# Fitting a nanobody to a CATRA-associated small protein

One aspartate stood apart in this binding site: it lay in a loop, while the other residues of the site, a mixture of charged and nonpolar side chains, lay in helices. The target was a CATRA-Associated Small Protein domain-containing protein from Frankia, possibly just one domain of it, and the binder was a nanobody.

Target sequence: MHFGGGMIDEQIREEALDVLHSALDWETTPGIWSRVSRTLQSLQLAVDAEDSGAVKELTRVLEDLRLDSGRGNDAGKDSGTKATGVVRERLTDTIHKLGK

Starting nanobody: QVQLVESGGGLVQAGDSLRLSCAASGRRVFLNVTAWFRQAPGKEREFVAAITLIGGSTYYADSVRGRFTISKDNAKNTVNLRMNSLKSEDTAIYYCAADEEFDDDRYYYESAYDYWGQGTQVTVSS

The two are predicted to dock like this:
């Protein structure tokens, strides 16, 4: 049973979830993963505060980080890895927190 | 990577209003707190106002409370300072500052902010 009136805008929630799910497949550097991890901490706070504007802005930050992830501009070189350990756990926790 | 650009300064008369804006230009960083500081000639830089992006909490120096309003515009990714009832003692260079973290015990210190704009002059003539 669901009550109407979710506190985070539905389109903003779905856009955030789309980016978060894609992040499970990103391949990038430890520096970018560190930044992703900090961004996820802030995103969890924004979700707890039910602040749609903050969630939207944090999603943009993740999209900026995606542009540097998995680009593969160096044909024949591998410059990144998928999220592991704490970062992967934080990704999955954030996905669950935004929830379905 | 982060750039803060102030705009809206100028010369006005006492009693007038003025609106400053701080535009963030940067990638991969979420700035959870934005603040305004000001420095009058011959004085130390002092805190004016701050706003958190998560939750929208606002904070003001006593000298400006009730006259100035800090706000965020998420669509433009700007933080604005609306200054009403300006006095000659409001004359200063106004700086935008920002940081990834808000600390409710430190937000009024310059050292709480890693990113700074170049400043915009506000001159209030009597």
């Amino acid at each position: 049973m669901h009550f109407g009136g979710g506190m985070i805008d539905e389109q903003i929630r779905e856009e955030a979830l789309d980016v978060l799910h894609s992040a499970l497949d990103w391949e990038t550097t430890p520096g970018i993963w560190s930044r992703v991890s900090r961004t996820l901490q802030s995103l969890q706070l924004a979700v707890d505060a039910e602040d749609s504007g903050a969630v939207k802005e944090l999603t943009r930050v993740l999209e900026d980080l995606r542009l540097d992830s998995g680009r593969g501009n160096d044909a024949g070189k591998d410059s990144g890895t998928k999220a592991t350990g704490v970062v992967r756990e934080r990704l999955t926790d954030t996905i669950h927190k935004l929830g379905k | 990577q982060v750039q803060l650009v102030e705009s809206g300064g100028g010369l006005v008369q006492a009693g007038d209003s003025l609106r400053l804006s701080c535009a963030a230009s940067g990638r991969r960083v979420f700035l959870n707190v934005t603040a305004w500081f000001r420095q009058a000639p011959g004085k130390e830089r002092e805190f004016v106002a701050a706003i958190t992006l998560i939750g929208g909490s606002t904070y003001y120096a006593d000298s400006v409370r009730g006259r100035f309003t800090i706000s965020k515009d998420n669509a433009k990714n700007t933080v604005n300072l609306r200054m009403n009832s300006l006095k000659s003692e409001d004359t200063a260079i106004y700086y935008c500052a920002a940081d990834e973290e808000f600390d409710d015990d430190r937000y009024y210190y310059e050292s709480a902010y890693d990113y700074w704009g170049q400043g915009t002059q506000v001159t209030v003539s009597s």

Nothing here was measured: the structures were computed, and each change in binding reflects how a model rated the variant's predicted interface. Residues are numbered sequentially along each chain, without an antibody numbering scheme.

At the start, the nanobody's CDR1 lay along the target's helical surface, with R27 and R28 near the target's D64 and D68, and F30 against its S42, E57 and L58. In CDR2, I54 rested on the target's S42, L45 and A46. The loop aspartate, D51, engaged the nanobody's G55 and framework K72, while E100 in CDR3 paired with the target's R35 and R38.

Each variant was built on the best design so far, called the baseline. Substitutions always refer to the nanobody.

## R27Y

R27 in CDR1 lay against the target's D64, close to the like charge of its R71. With tyrosine there, predicted binding was much stronger. Y27 kept the D64 contact and hydrogen-bonded to the target's D68, and neighbouring R28 gained a backbone hydrogen bond to D64. Relief of charge repulsion and better seating of the loop may both have helped. This variant became the baseline.

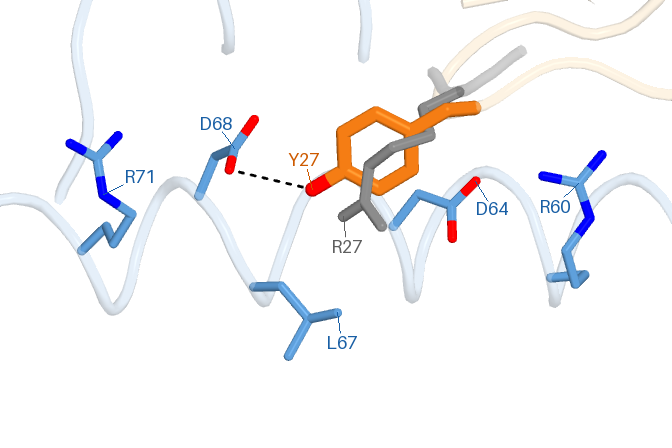
R27Y near the target's D64, D68 and R71, with the old side chain in gray, the new one in orange and target residues in blue. Throughout, dashed lines are the polar contacts of just the one model drawn; the text follows the consensus of the predictions, so the two can differ.

## G26A, Y27L, V29P and E100Q

In CDR1, G26 made a backbone hydrogen bond to the target's R60, Y27 contacted D64 and D68, and V29 grazed R35, R60 and V61. E100 held the salt bridges to the target's R35 and R38. The variant scored far below the baseline and could not be placed reliably on the target. Proline restricts a backbone and glutamine lacks glutamate's charge, but neither could be singled out.

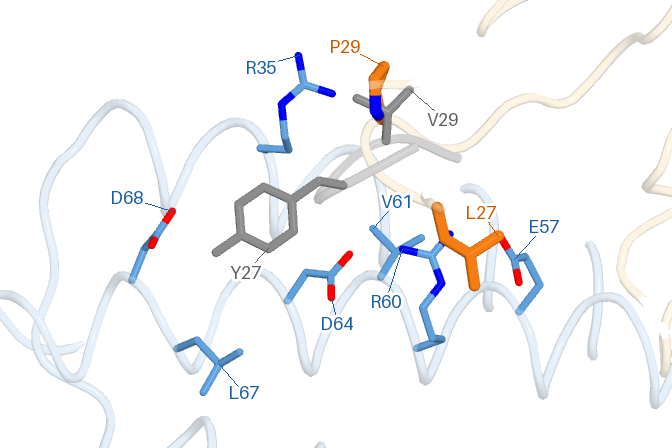
Y27L and V29P, laid onto the baseline's pose, near the target's R35, R60, V61, D64 and D68.

## V29E, G55F, E100K and E101N

V29 touched the target only lightly, G55 bonded through its backbone to D51, E100 paired with R35 and R38, and E101 brushed R38. The modelled interface deteriorated sharply, leaving no dependable binding geometry. A lysine facing the target's arginines could have been repelled, and phenylalanine could have crowded the D51 loop, though these effects were not separated.

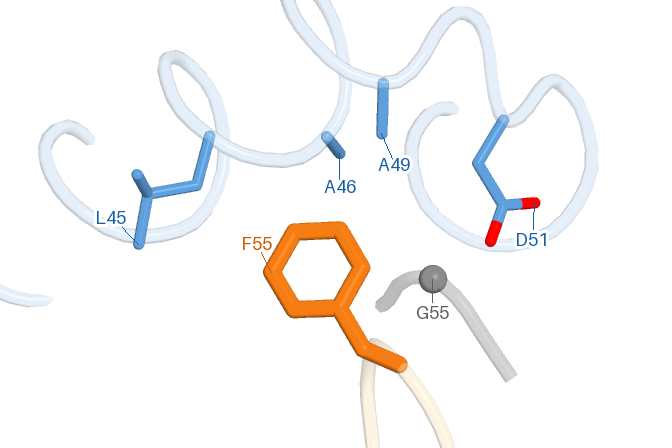
G55F beside the target's L45, A46, A49 and D51.

## R28T

R28 lay across the target's D64, L65 and D68, with a backbone hydrogen bond to D64 and a salt bridge to D68. The threonine variant was expected to be a much weaker binder, and its placement was uncertain. With tyrosine at 27, the substitution left CDR1 without a positive charge at this acidic patch, a plausible cause.

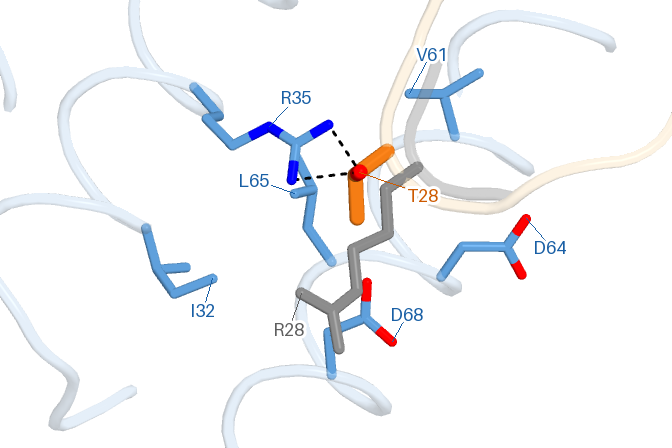
R28T near the target's V61, D64, L65 and D68.

## Y27A, R28A, G55A and E100R

Y27 and R28 together covered the target's D64 and D68, G55 reached D51, and E100 balanced R35 and R38. Predicted binding was far weaker, and the model settled on no convincing complex. Trimming the CDR1 side chains while reversing the CDR3 charge probably disturbed separate anchors at once.

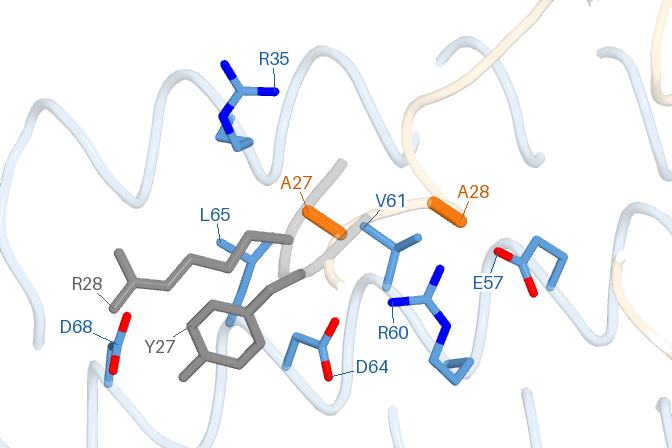
R28A and Y27A, laid onto the baseline's pose, near the target's D64, L65 and D68.

## V29L

V29 sat at the edge of contact with the target's R35, R60 and V61. Leucine scored below the baseline. It retained only a glancing contact with V61, and the nanobody's G26 lost its hydrogen bond to R60. The longer side chain may have shifted the loop, so Y27 remained the only substitution carried forward.

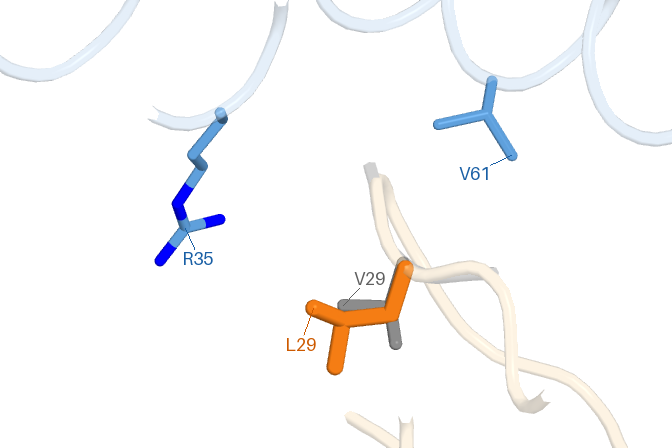
V29L beside the target's R35 and V61.

## E101W

E101 in CDR3 made only marginal contact with the target's R38. With tryptophan, the modelled interface deteriorated, even though the new ring lay against R38. Added packing perhaps failed to compensate for losing a negative charge near the target's arginines.

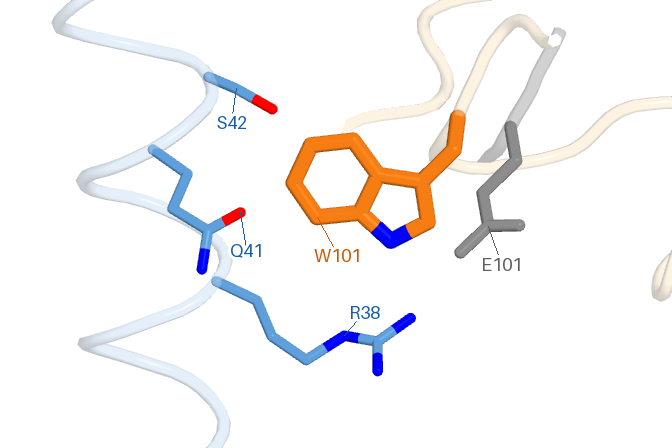
E101W near the target's R38, Q41 and S42.

## Y27F, R28Y, F30A and L53Q

Y27 and R28 engaged the target's D64 and D68, F30 rested on S42, E57 and L58, and L53 in CDR2 skimmed D51 and A54. This combination was expected to be a much weaker binder and had no trustworthy docked position. Removing R28's charge or F30's ring could each have been costly.

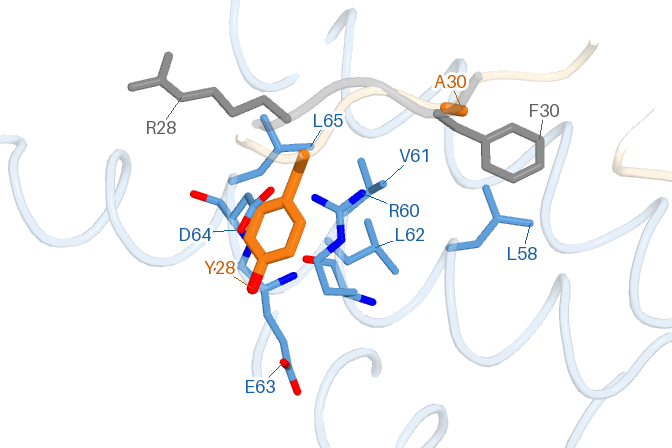
R28Y and F30A, laid onto the baseline's pose, near the target's L58, V61, D64 and L65.

## G26L

G26 hydrogen-bonded to the target's R60 through its backbone. Predicted binding was weaker with leucine. The bond survived, so the contacts did not explain the decline; glycine's backbone freedom may have mattered.

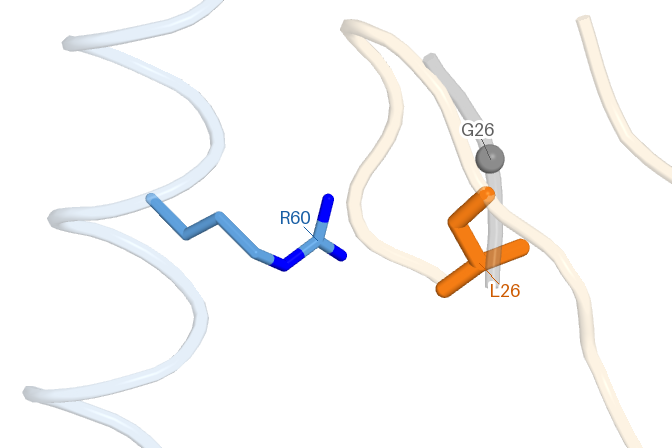
G26L beside the target's R60.

## Y27F

Y27 lay on the target's D64 and hydrogen-bonded to D68. Phenylalanine scored about level with the baseline. F27 kept the packing on D64 without the hydrogen bond, suggesting that tyrosine's hydroxyl had contributed little. The baseline kept Y27.

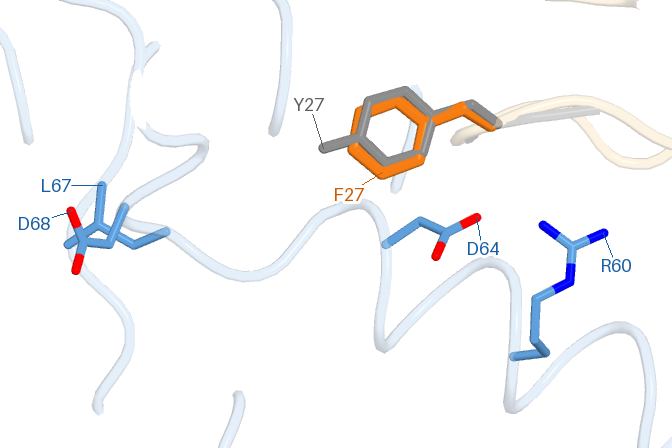
Y27F near the target's R60, D64, L67 and D68.

## Y27R, R28T, T34V and T52I

Y27 contacted the target's D64 and D68, and R28 spanned D64, L65 and D68, supplying the salt bridge. T34 in CDR1 and T52 in CDR2 had no persistent target contacts. The modelled interface improved, and all four substitutions entered the baseline.

The restored R27 now formed the salt bridge to D68, lay on D64 and made a backbone hydrogen bond to R60, though it was again near the target's R71. T28 rested on D64 and L65, while V34 and I52 still made no steady contact. Elsewhere, the nanobody's F30 left the target's S42, its K72 lost D51, and its N74 lost contact with G53.

R28T alone had been very costly beside Y27. Here, arginine at 27 apparently took over the pairing with D68. V34 and I52 might also have helped by shaping the loops, so no single substitution could claim the gain.

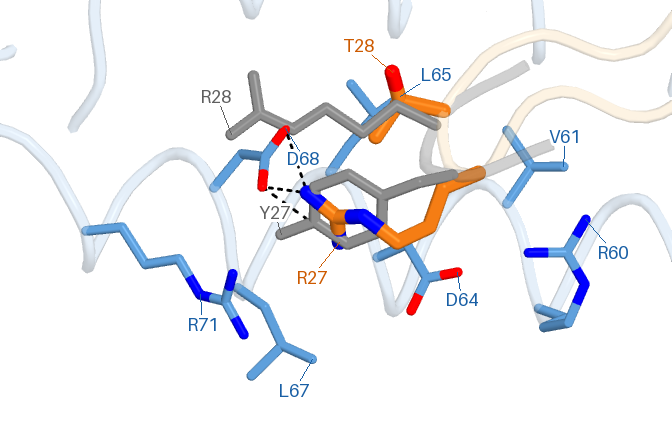
R28T and Y27R near the target's R60, D64, L65, D68 and R71.

## T28Y, V33I, S57R and E100V

T28 rested on the target's D64 and L65, and E100 paired with R35 and R38. V33 in CDR1 and S57 in CDR2 had no lasting contacts. The variant scored far below the new baseline, with no reliable placement. Crowding at 28 and the loss of charge at 100 were both possible causes.

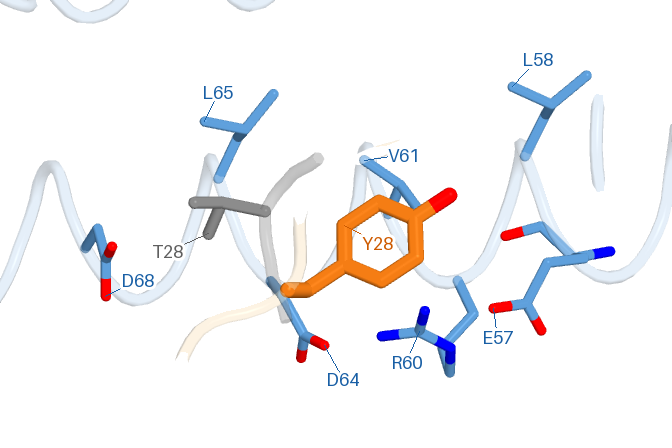
T28Y, laid onto the baseline's pose, near the target's V61, D64, L65 and D68.

## T28A

T28 provided a compact contact with the target's D64 and L65. Alanine made predicted binding far weaker and left the complex poorly defined. Even with R27 available for D68, position 28 seemed to need more than a methyl group, whether for packing or for holding the loop's shape.

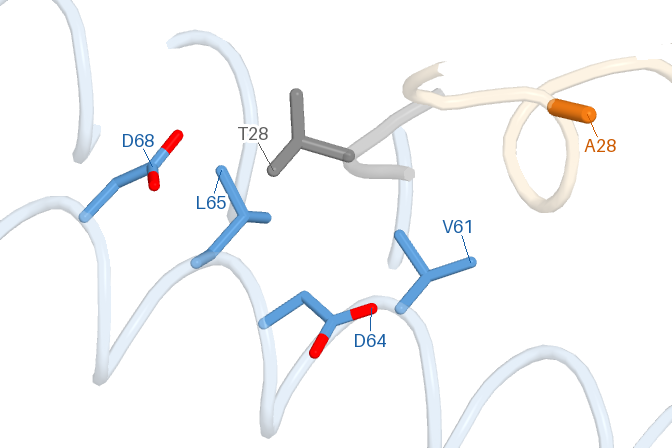
T28A, laid onto the baseline's pose, near the target's V61, D64, L65 and D68.

## G26L, T28V, F30M and G55N

In this baseline, G26 just reached the target's R60, T28 lay on D64 and L65, F30 lay on E57 and L58, and G55 bonded to D51. The modelled interface deteriorated severely, and no credible arrangement emerged. G26L had been unfavorable alone in the earlier baseline, but its share here was unknown, as was the effect of trading threonine's hydroxyl for valine's methyl.

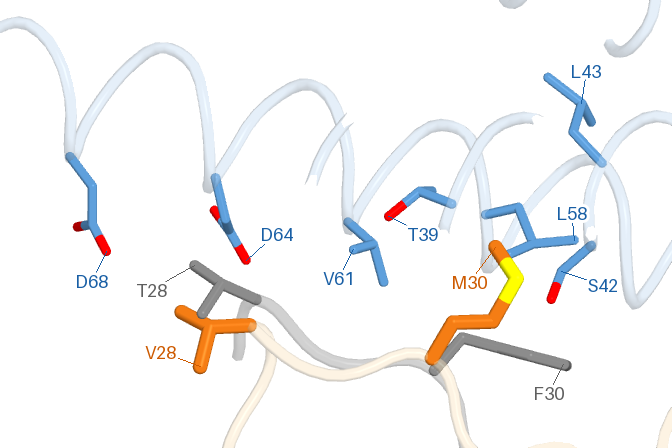
T28V and F30M, laid onto the baseline's pose, near the target's S42, L58, V61 and D64.

## V29S

V29 made slight contact with the target's R35 and V61. The serine variant was expected to be a far weaker binder and could not be docked with confidence. Such light contacts hardly explained so large a loss. Together with V29L, this suggested that valine's size and branching helped position CDR1.

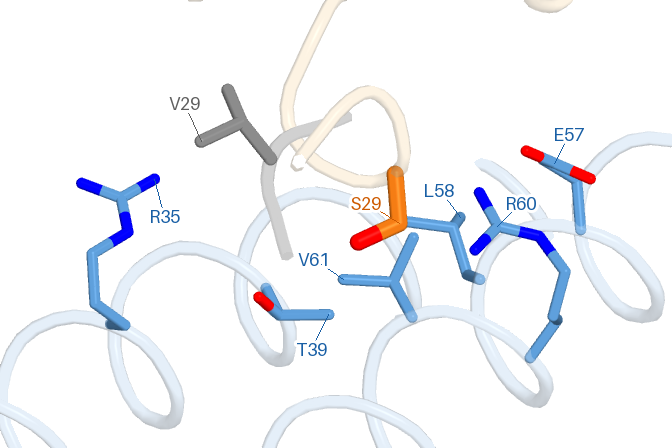
V29S, laid onto the baseline's pose, near the target's R35, R60 and V61.

## T28H, N32L, I52V and L53A

T28 contacted the target's D64 and L65, and L53 brushed D51, while N32 in CDR1 and I52 had no regular partners. Predicted binding was weaker.

H28 extended its packing to the target's D68 and hydrogen-bonded to it. L32 grazed S42 and L45, F30 regained S42, V52 made no steady contact, and A53 still brushed D51. However, G55 lost its backbone hydrogen bond to D51. A shift in CDR2 may have outweighed the new CDR1 contacts, though no substitution was isolated. The baseline was unchanged.

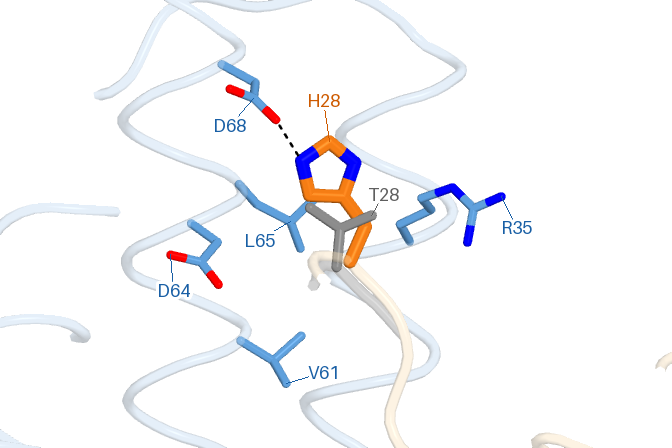
T28H near the target's V61, D64, L65 and D68.

## The final design

The best design came from the variant combining Y27R, R28T, T34V and T52I. Because position 27 had returned to arginine, it differed from the start only by R28T, T34V and T52I. It scored far above the starting nanobody, with moderate confidence in its predicted interface.

Final nanobody: QVQLVESGGGLVQAGDSLRLSCAASGRTVFLNVVAWFRQAPGKEREFVAAIILIGGSTYYADSVRGRFTISKDNAKNTVNLRMNSLKSEDTAIYYCAADEEFDDDRYYYESAYDYWGQGTQVTVSS

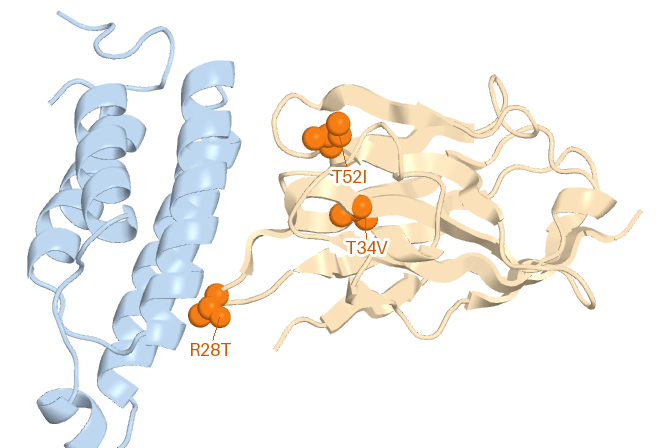
The whole final complex, with the target in pale blue, the nanobody in pale orange and the side chains that differ from the start as orange spheres.

## What the predictions favored at this site

The predictions favored an arginine in CDR1 that could pair with the target's D68, making nanobody positions 27 and 28 a coupled choice. An aromatic residue at 27 suited R28, while the best design combined R27 with T28 packed on the target's D64 and L65. Alanine at 28 was strongly disfavored.

The rest of the modelled interface rested on the nanobody's aromatic F30 against E57 and L58, its aliphatic I54 against S42, L45 and A46, the backbone of G55 at D51, and acidic E100 facing R35 and R38. The case for keeping these was less direct: I54 was never varied, and the others changed only in combinations, all of which fared poorly.

At the margins, the predictions favored the nanobody's G26 over leucine, V29 over leucine or serine, and E101 over tryptophan. They argued against leaving the target's D68 without a positive partner, and against adding bulk at the interface edge simply to make more contact.